The antibody Fv covered a surface of NapD, a chaperone from Paracoccaceae, formed by a face of β-strands and a neighboring helix. This surface combined hydrophobic side chains, glutamates and exposed strand backbone. The structures described here were computed, and every outcome reflects a prediction about the interface, not a measurement of affinity.

NapD: MPEAQGHISSAILRVRPGDEAPVAARVAGVAGCEVAIAQQGRLVVLIETASRGATGAALTELTLLDGVHSACMVYEQVESLNSLGETA

Starting Fv: VH: QVQLVQSGAEVKKPGSSVKVSCKASGYTSSNSAFNWVRQAPGQGLEYLGIIDLSDGETNYNEKFKGRVTITADKSTSTAYMELSSLRSEDTAVYYCARSIEFMGIILYRLGVWGQGTMVTVSS VL: DVVMTQSPLSLPVTLGQPASISCRSSQSLNSDDLLSLLYWFQQRPGQSPRRLIYQNFLRSSGVPDRFSGSGSGTDFTLKISRVEAEDVGVYYCMQALQIVPTFGQGTKLEIK

This is the structural model for those sequences.
């Protein structure tokens, strides 16, 4: 039986300065993704999914969005769903 | 995906206490913080306080400091708000709401809300 | 405390027309790290509040693009480009500059 996992990751997306709002709207359409910070040509995106595979798929989708120059994962935390509530 | 389910309505007498629970159903990360907000009938929203699940740190609206206590049980993903020395003006719907902590800062304030718990204080 | 003042407090709007809600803070909401600390919430009749806009201009998931936030410093605006029947409710701004945030008094939007 596969163990369920909780994934919290963040990525920094580079965009053209001034395009933060329209690109953030596109990010909001990607499952598990929400923009945490948007300024100065950078979007910091939180990625919350149930698996490493889903996290990778989300990151790939982010790199393909119109207006995204690059995406780089900068943080990943994996929690077992059986151990939710533990402090990292 | 995450839902917040609160305990049921309460009817209380002045001078007593009430404890409202808020359980997160579904996945809840250790980056979560639980906020409490109330709304008196026909009135606006009023913030009560917050507990950060990552370290248990609490912060309270000074108006309620000394009467409100917010706690959490990480193992059940449940937050609690207790309000003591109840008065009739404490009659309100009490909401819990989730924020997400990012790099030590709570940035996604009040993104998911519970259904609300009516607390009626009458003599 | 940062005081948040909304105007108008009551906003009757013709269906399909634009709507605009103003929110003014008693202190600048720009932080040293260049974050905008202004939020907008919608509360439909009989429902819990729902976050519409965070950090002044970011739409929450599922919020239609007819909603937009703008402004900076002390003056902020929520705009609805074409009001629909489902937009009836009360709208609140909120500051997150302080550890304990504060809300505006609310703007009731009605279809006339």
């Amino acid at each position: 039986m596969p163990e369920a996992q909780g994934h919290i990751s963040s990525a920094i997306l580079r965009v053209r300065p001034g395009d933060e709002a329209p690109v953030a709207a596109r990010v909001a359409g990607v499952a598990g993704c929400e923009v945490a910070i948007a300024q100065q040509g950078r979007l910091v995106v939180l990625i919350e999914t149930a698996s490493r595979g889903a996290t990778g798929a989300a990151l790939t989708e982010l790199t393909l969005l119109d207006g995204v120059h690059s995406a780089c994962m900068v943080y990943e935390q994996v929690e077992s769903l059986n151990s939710l509530g533990e402090t990292a | 995906q995450v839902q917040l389910v609160q305990s049921g309505a309460e009817v209380k007498k002045p001078g007593s206490s009430v404890k409202v629970s808020c359980k997160a159903s579904g996945y809840t990360s250790s980056n979560s913080a639980f906020n409490w907000v109330r709304q008196a009938p026909g009135q606006g929203l009023e913030y009560l306080g917050i507990i950060d699940l990552s370290d248990g740190e609490t912060n309270y609206n000074e108006k309620f400091k000394g009467r409100v206590t917010i706690t959490a049980d990480k193992s059940t993903s449940t937050a609690y708000m207790e309000l003591s020395s109840l008065r009739s003006e404490d009659t309100a719907v009490y909401y819990c709401a989730r924020s997400i902590e990012f790099m030590g800062i709570i940035l996604y304030r009040l993104g998911v809300w519970g259904q609300g718990t009516m607390v009626t204080v009458s003599s | 405390d940062v005081v948040m003042t909304q105007s108008p407090l009551s906003l009757p709007v013709t269906l399909g027309q634009p709507a605009s809600i103003s929110c003014r803070s008693s202190q600048s909401l720009n932080s040293d790290d260049l974050l905008s600390l202004l939020y907008w919430f919608q509360q439909r009749p009989g429902q819990s509040p729902r976050r519409l806009i965070y950090q002044n201009f970011l739409r929450s998931s599922g919020v239609p693009d007819r909603f937009s936030g703008s402004g900076s410093g002390t003056d902020f605006t929520l705009k609805i480009s074409r009001v629909e029947a489902e937009d009836v409710g009360v709208y609140y701004c909120m500051q997150a500059l302080q550890i304990v945030p504060t809300f505006g008094q609310g703007t009731k939007l009605e279809i006339k």

Numbering is sequential along each chain. Antibody residues are marked HC (heavy chain) or LC (light chain), and unmarked residues belong to NapD. Initially, HC CDR1 lay over Ile8 and Glu79, HC CDR3 spanned Glu34, Leu46 and Glu48, and the LC met the Glu34–Ala38 strand and helical Ala21. Each mutant was made from, and compared with, the best design so far, termed the parent.

HC I100L replaced a CDR3 isoleucine that only grazed Leu46. The predicted effect was negative. The mutant could not be placed reliably on NapD, and so marginal a contact hardly explained the loss, although the β-branched shape of isoleucine may have supported the loop.

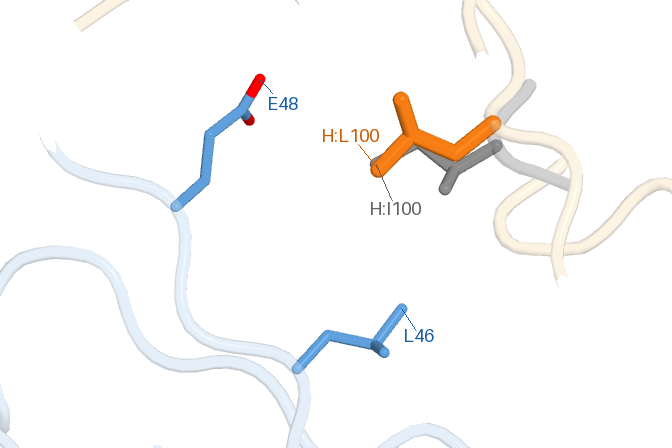
HC I100L is shown beside NapD Leu46 and Glu48, with the old side chain gray, the new one orange and target residues blue. In every panel, a dashed line is a polar contact in that particular model; some don't hold up in repeat predictions, and the text doesn't count them.

LC D32N changed a CDR1 aspartate with no persistent target contact. Computed binding went up sharply, and this mutant became the parent. The asparagine merely brushed Gln39, but the pose shifted. HC Ile100 now packed against Ile8, while HC Tyr108 gave up packing on Val35 and Ala36, hydrogen-bonded to the Gly32 backbone instead of that of Glu34, and engaged Glu34 through its own backbone. Removing a negative charge near an acidic target may have helped, since the asparagine's own contact explained little.

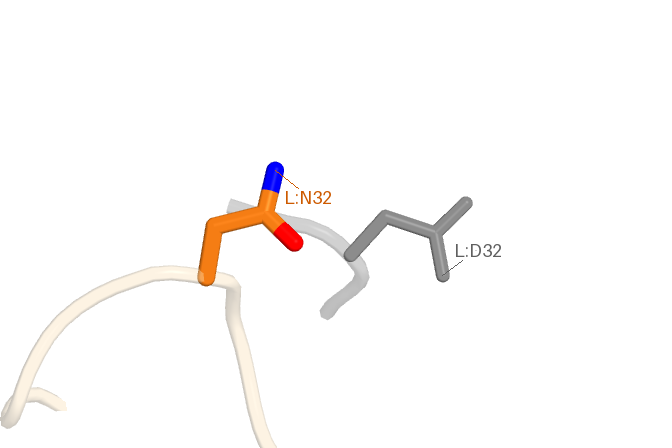
The two side chains of LC D32N are shown superimposed.

In LC D33P, the aspartate replaced had hydrogen-bonded to the Ala38 backbone and rested against Gln39. The calculation strongly disfavored this substitution, and no dependable pose emerged. Proline lacks a polar side chain and restricts the backbone, so it probably removed the bond and may have distorted LC CDR1.

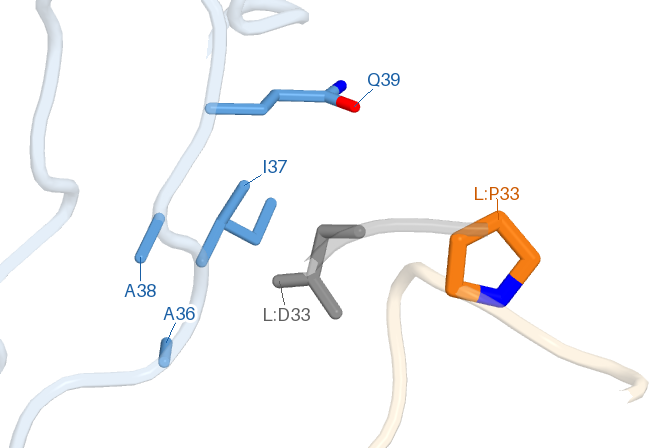
LC D33P is shown alongside NapD Ala36 to Gln39.

HC I100Y put an aromatic ring in place of the isoleucine packed against Ile8. This mutant was a poorer predicted binder. Tyrosine still contacted Ile8, leaving no clear explanation, though both replacements here were consistent with a preference for isoleucine's shape.

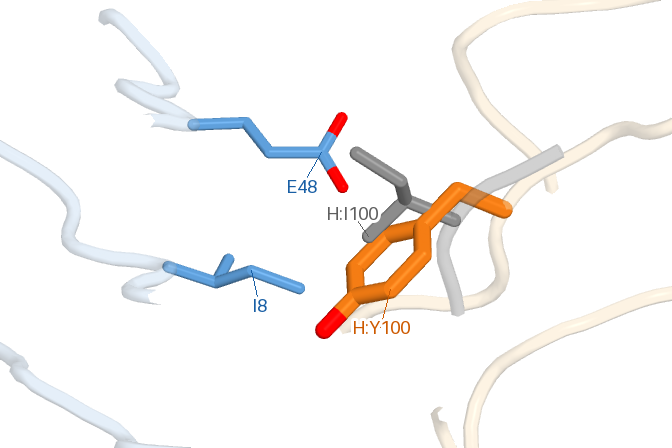
HC I100Y is shown with NapD Ile8 and Glu48.

LC D33L exchanged the aspartate that engaged Ala38 and Gln39 for a hydrophobic residue of similar size. A large predicted loss followed, and the mutant's placement was uncertain. Because leucine does not share proline's backbone restriction, the missing polar group was the likelier common cause.

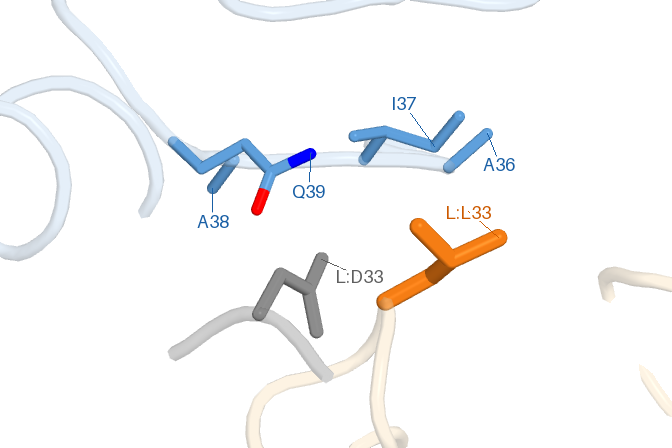
LC D33L appears beside NapD Ala36 to Gln39.

HC G26H was paired with LC Q55I. The glycine had lightly touched Gln5 and Gly6, and the CDR2 glutamine had hydrogen-bonded to the Val35 backbone. Computed binding went down. Histidine skimmed Glu3 and Ala4, and isoleucine scarcely reached Val35. LC Asp33 and LC Leu34 also lost their bonds to the Ala38 backbone, although LC Asn32 gained one. Weaker hydrogen bonding along this strand was a plausible cause, but neither substitution was tested alone.

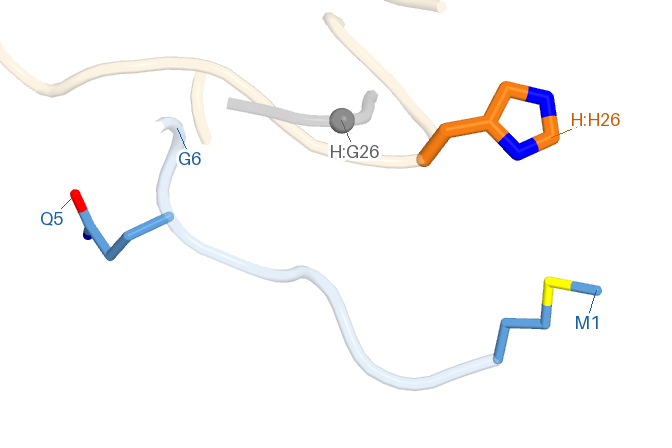
HC G26H is shown near NapD Met1, Gln5 and Gly6.

HC Y108R and LC Y54L replaced two tyrosines. HC Tyr108 had packed against Glu34, Leu46 and Glu48 and hydrogen-bonded with Gly32, Glu34 and Leu46. The framework residue LC Tyr54 had lain against Ala28 and Glu34 and bonded to the Val35 backbone. The predicted effect was strongly negative, with no reliable binding geometry. Neither newcomer offered a flat ring tipped by a hydroxyl, which probably mattered for combining packing with backbone recognition, though their separate effects were unresolved.

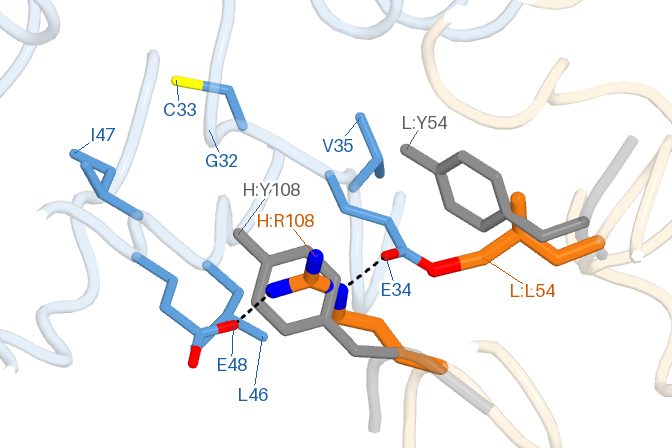
HC Y108R and LC Y54L are shown with NapD Gly32 to Val35 and Leu46 to Glu48.

HC N31Y and HC M103L changed an asparagine resting on Ile8 and a methionine without lasting target contact. The prediction was essentially unchanged. Tyrosine only grazed Ile8 and leucine remained unengaged, suggesting that neither added useful buried surface.

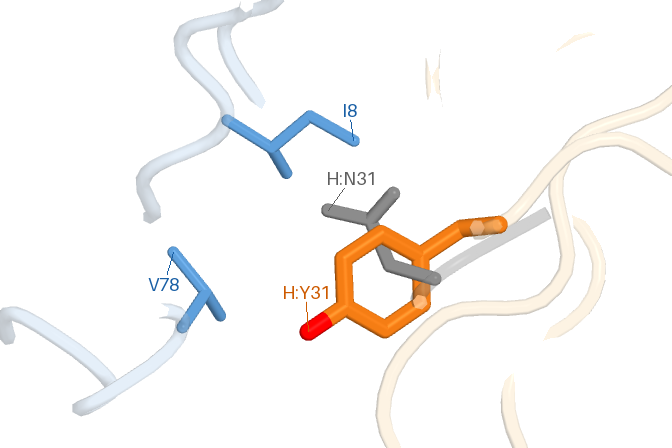
HC N31Y is shown beside NapD Ile8 and Val78.

LC Y54W enlarged the ring that contacted Ala28 and Glu34 and bonded to the Val35 backbone. The mutant was a far poorer predicted binder and could not be positioned with confidence. Aromatic character alone was apparently insufficient: tryptophan lacks the hydroxyl and may have been too bulky between helix and strand.

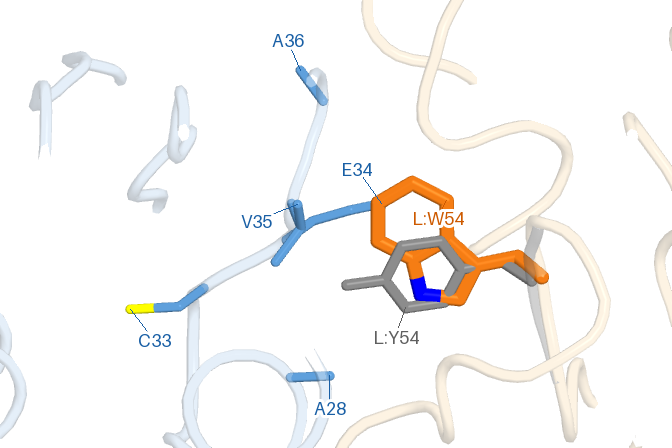
LC Y54W is shown with NapD Ala28 and Cys33 to Ala36.

HC T28S removed a methyl group from a CDR1 threonine in glancing contact with Gly6. The calculation was indifferent to it. Serine made only faint contacts with Ala4, Gly6 and Glu79, consistent with a peripheral position.

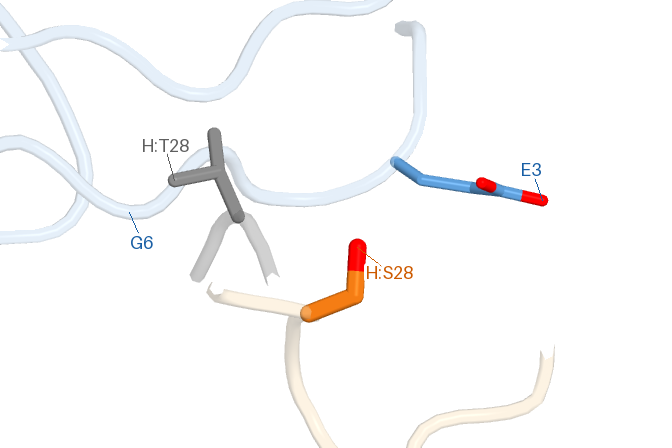
HC T28S appears near NapD Glu3 and Gly6.

HC F102H introduced a polar ring where phenylalanine had packed against Ser10 and Leu46. Computed binding stayed about level, and the parent was retained. Histidine hydrogen-bonded to Ser10 and packed against Leu46 and Tyr75, while the LC Asn32 backbone gained a bond to Gln39. The new polar contacts may have just offset the lower hydrophobicity.

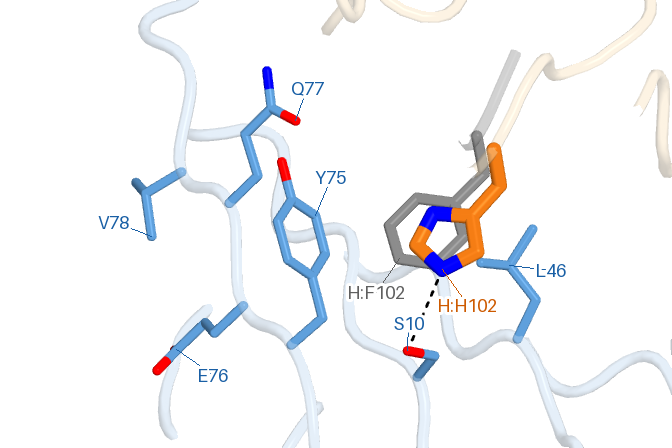
HC F102H is shown among NapD Ser10, Leu46 and Tyr75 to Val78.

HC G26L and LC L35V altered the glycine that brushed Gln5 and Gly6 and a CDR1 leucine packed against Ile37 and Ala38. The pair was heavily disfavored by the calculation. HC Leu26 found no stable contact, LC Val35 barely reached Gln39, and the pose moved. HC Leu107 slid from Leu46 to Ile37, and HC Tyr108 lost its bonds to Gly32 and Glu34, despite new LC contacts with Ala38 and Gln39. The shorter valine may have loosened the strand packing, but loss of glycine's flexibility could also have contributed.

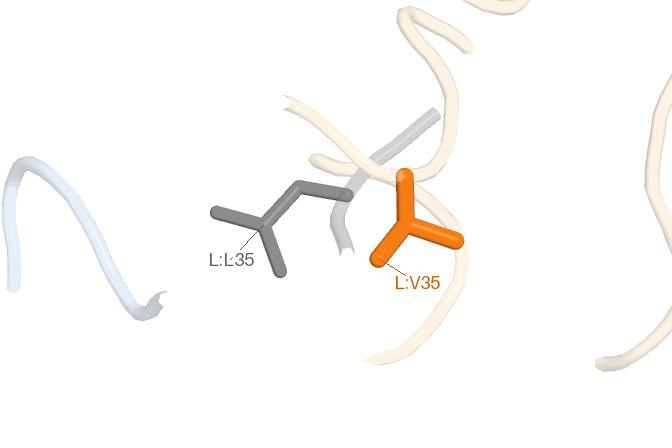
The two side chains of LC L35V are shown superimposed.

HC Y108L and LC Y54N replaced the tyrosines that flanked Glu34 and bonded to the nearby target backbone. The result was a predicted loss. HC Leu108 kept its packing and backbone-mediated bond with Glu34 but not the contacts with Gly32, Leu46 and Glu48, and LC Asn54 only skimmed Glu34. Added packing of LC Leu34 against Ala21 and Ala38 apparently did not make up for the shorter reach of the two new side chains.

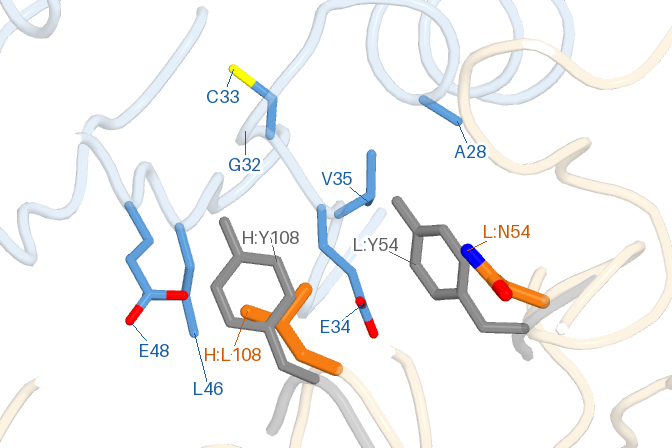
HC Y108L and LC Y54N are shown with NapD Ala28, Gly32 to Val35, Leu46 and Glu48.

HC L107F was combined with LC L34V. The HC leucine had packed against Ala36 and Leu46, and the LC leucine had touched Glu20 and shared a backbone-to-backbone hydrogen bond with Ala38. The predicted effect was positive, and this mutant became the parent. Both new residues preserved those contacts, and valine added packing against Ala21 and Ala38. Hydrogen bonds also formed from HC Asn31 to Gln77 and from LC Gln55 to the Ala36 backbone. A closer hydrophobic fit around the small alanines was a likely reason, although the gain could not be assigned to either substitution.

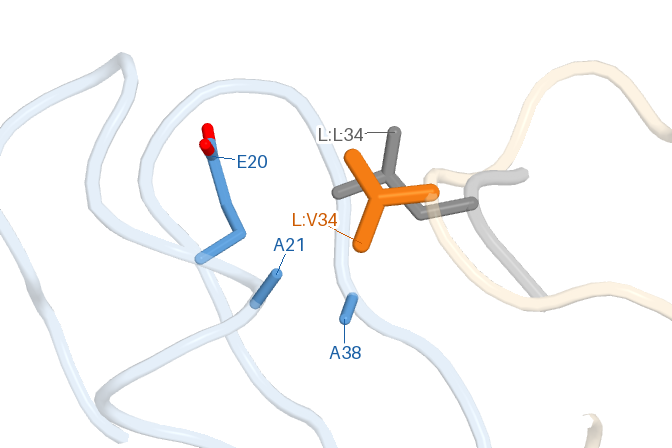
LC L34V is shown with NapD Glu20, Ala21 and Ala38.

LC D33Y replaced an aspartate that now packed against Ile37 and Ala38 while bonding to the Ala38 backbone. Computed binding fell. Tyrosine lay against Ile37 and Gln39 without that bond, presumably because its hydroxyl sat too far out from the loop.

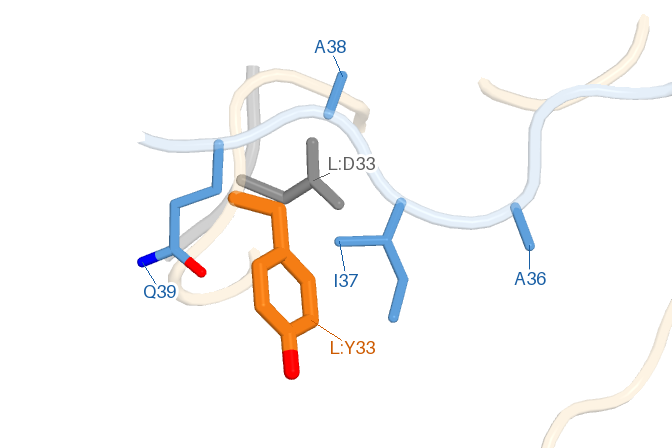
LC D33Y is shown next to NapD Ala36 to Gln39.

LC D33S and LC L37K changed the same Ala38-bonded aspartate and a leucine with no consistent target contact. The predicted effect was neutral, and the parent was kept. Serine preserved the bond to Ala38 and added one from its backbone to Gln39, lysine grazed Ala36, and HC Tyr27 gained packing against Ala4. This suggested that a short hydrogen-bonding side chain mattered more than charge at LC position 33, although the lysine could have masked a difference.

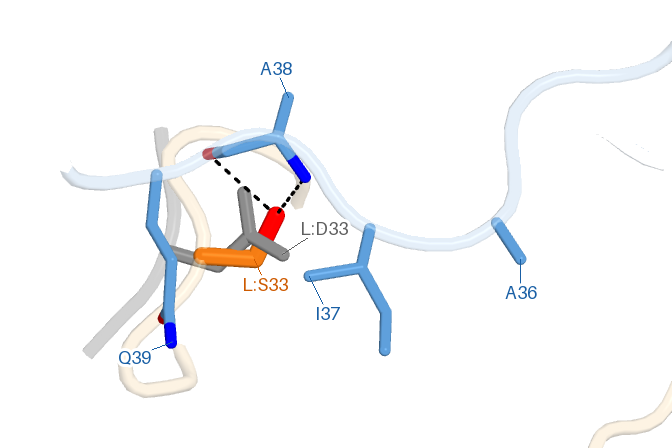
LC D33S is shown next to NapD Ala36 to Gln39.

The best design overall carried LC D32N, LC L34V and HC L107F. It was a far better predicted binder than the starting Fv, and its interface was modelled with confidence.

Final Fv: VH: QVQLVQSGAEVKKPGSSVKVSCKASGYTSSNSAFNWVRQAPGQGLEYLGIIDLSDGETNYNEKFKGRVTITADKSTSTAYMELSSLRSEDTAVYYCARSIEFMGIIFYRLGVWGQGTMVTVSS VL: DVVMTQSPLSLPVTLGQPASISCRSSQSLNSNDVLSLLYWFQQRPGQSPRRLIYQNFLRSSGVPDRFSGSGSGTDFTLKISRVEAEDVGVYYCMQALQIVPTFGQGTKLEIK

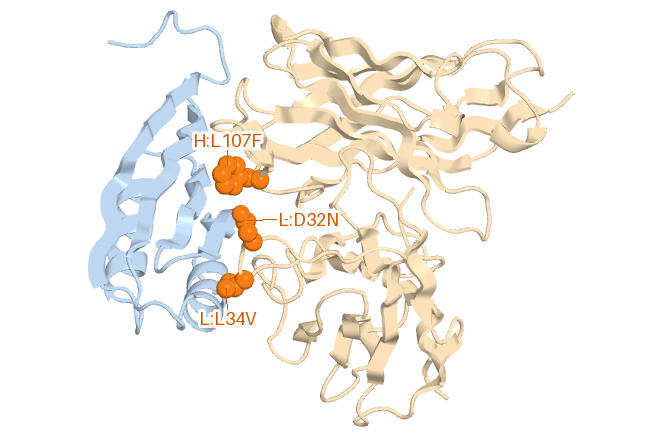
The whole final complex is shown with NapD pale blue, the Fv pale orange and side chains differing from the start as orange spheres.

Taken together, the predictions favored a binder that hydrogen-bonded to the NapD backbone from Gly32 to Ala38 while covering the adjacent hydrophobic surface. Along that stretch they favored tyrosines at HC 108 and LC 54, glutamine at LC 55, a short polar residue at LC 33, and valine and leucine at LC 34 and LC 35, though several of these preferences rested on paired substitutions. Neutral asparagine was much preferred to aspartate at LC 32. Around Ile8, Ala36 and Leu46, the models favored isoleucine at HC 100 and accommodated rings at HC 102 and HC 107, while HC Arg98 and LC Arg51, never varied, formed salt bridges with Glu48 and Glu34, respectively. The calculations argued against proline, leucine or a bulky ring at LC 33, tryptophan at LC 54, and replacing both central tyrosines, and neither mutant that gave up HC Gly26 was favored.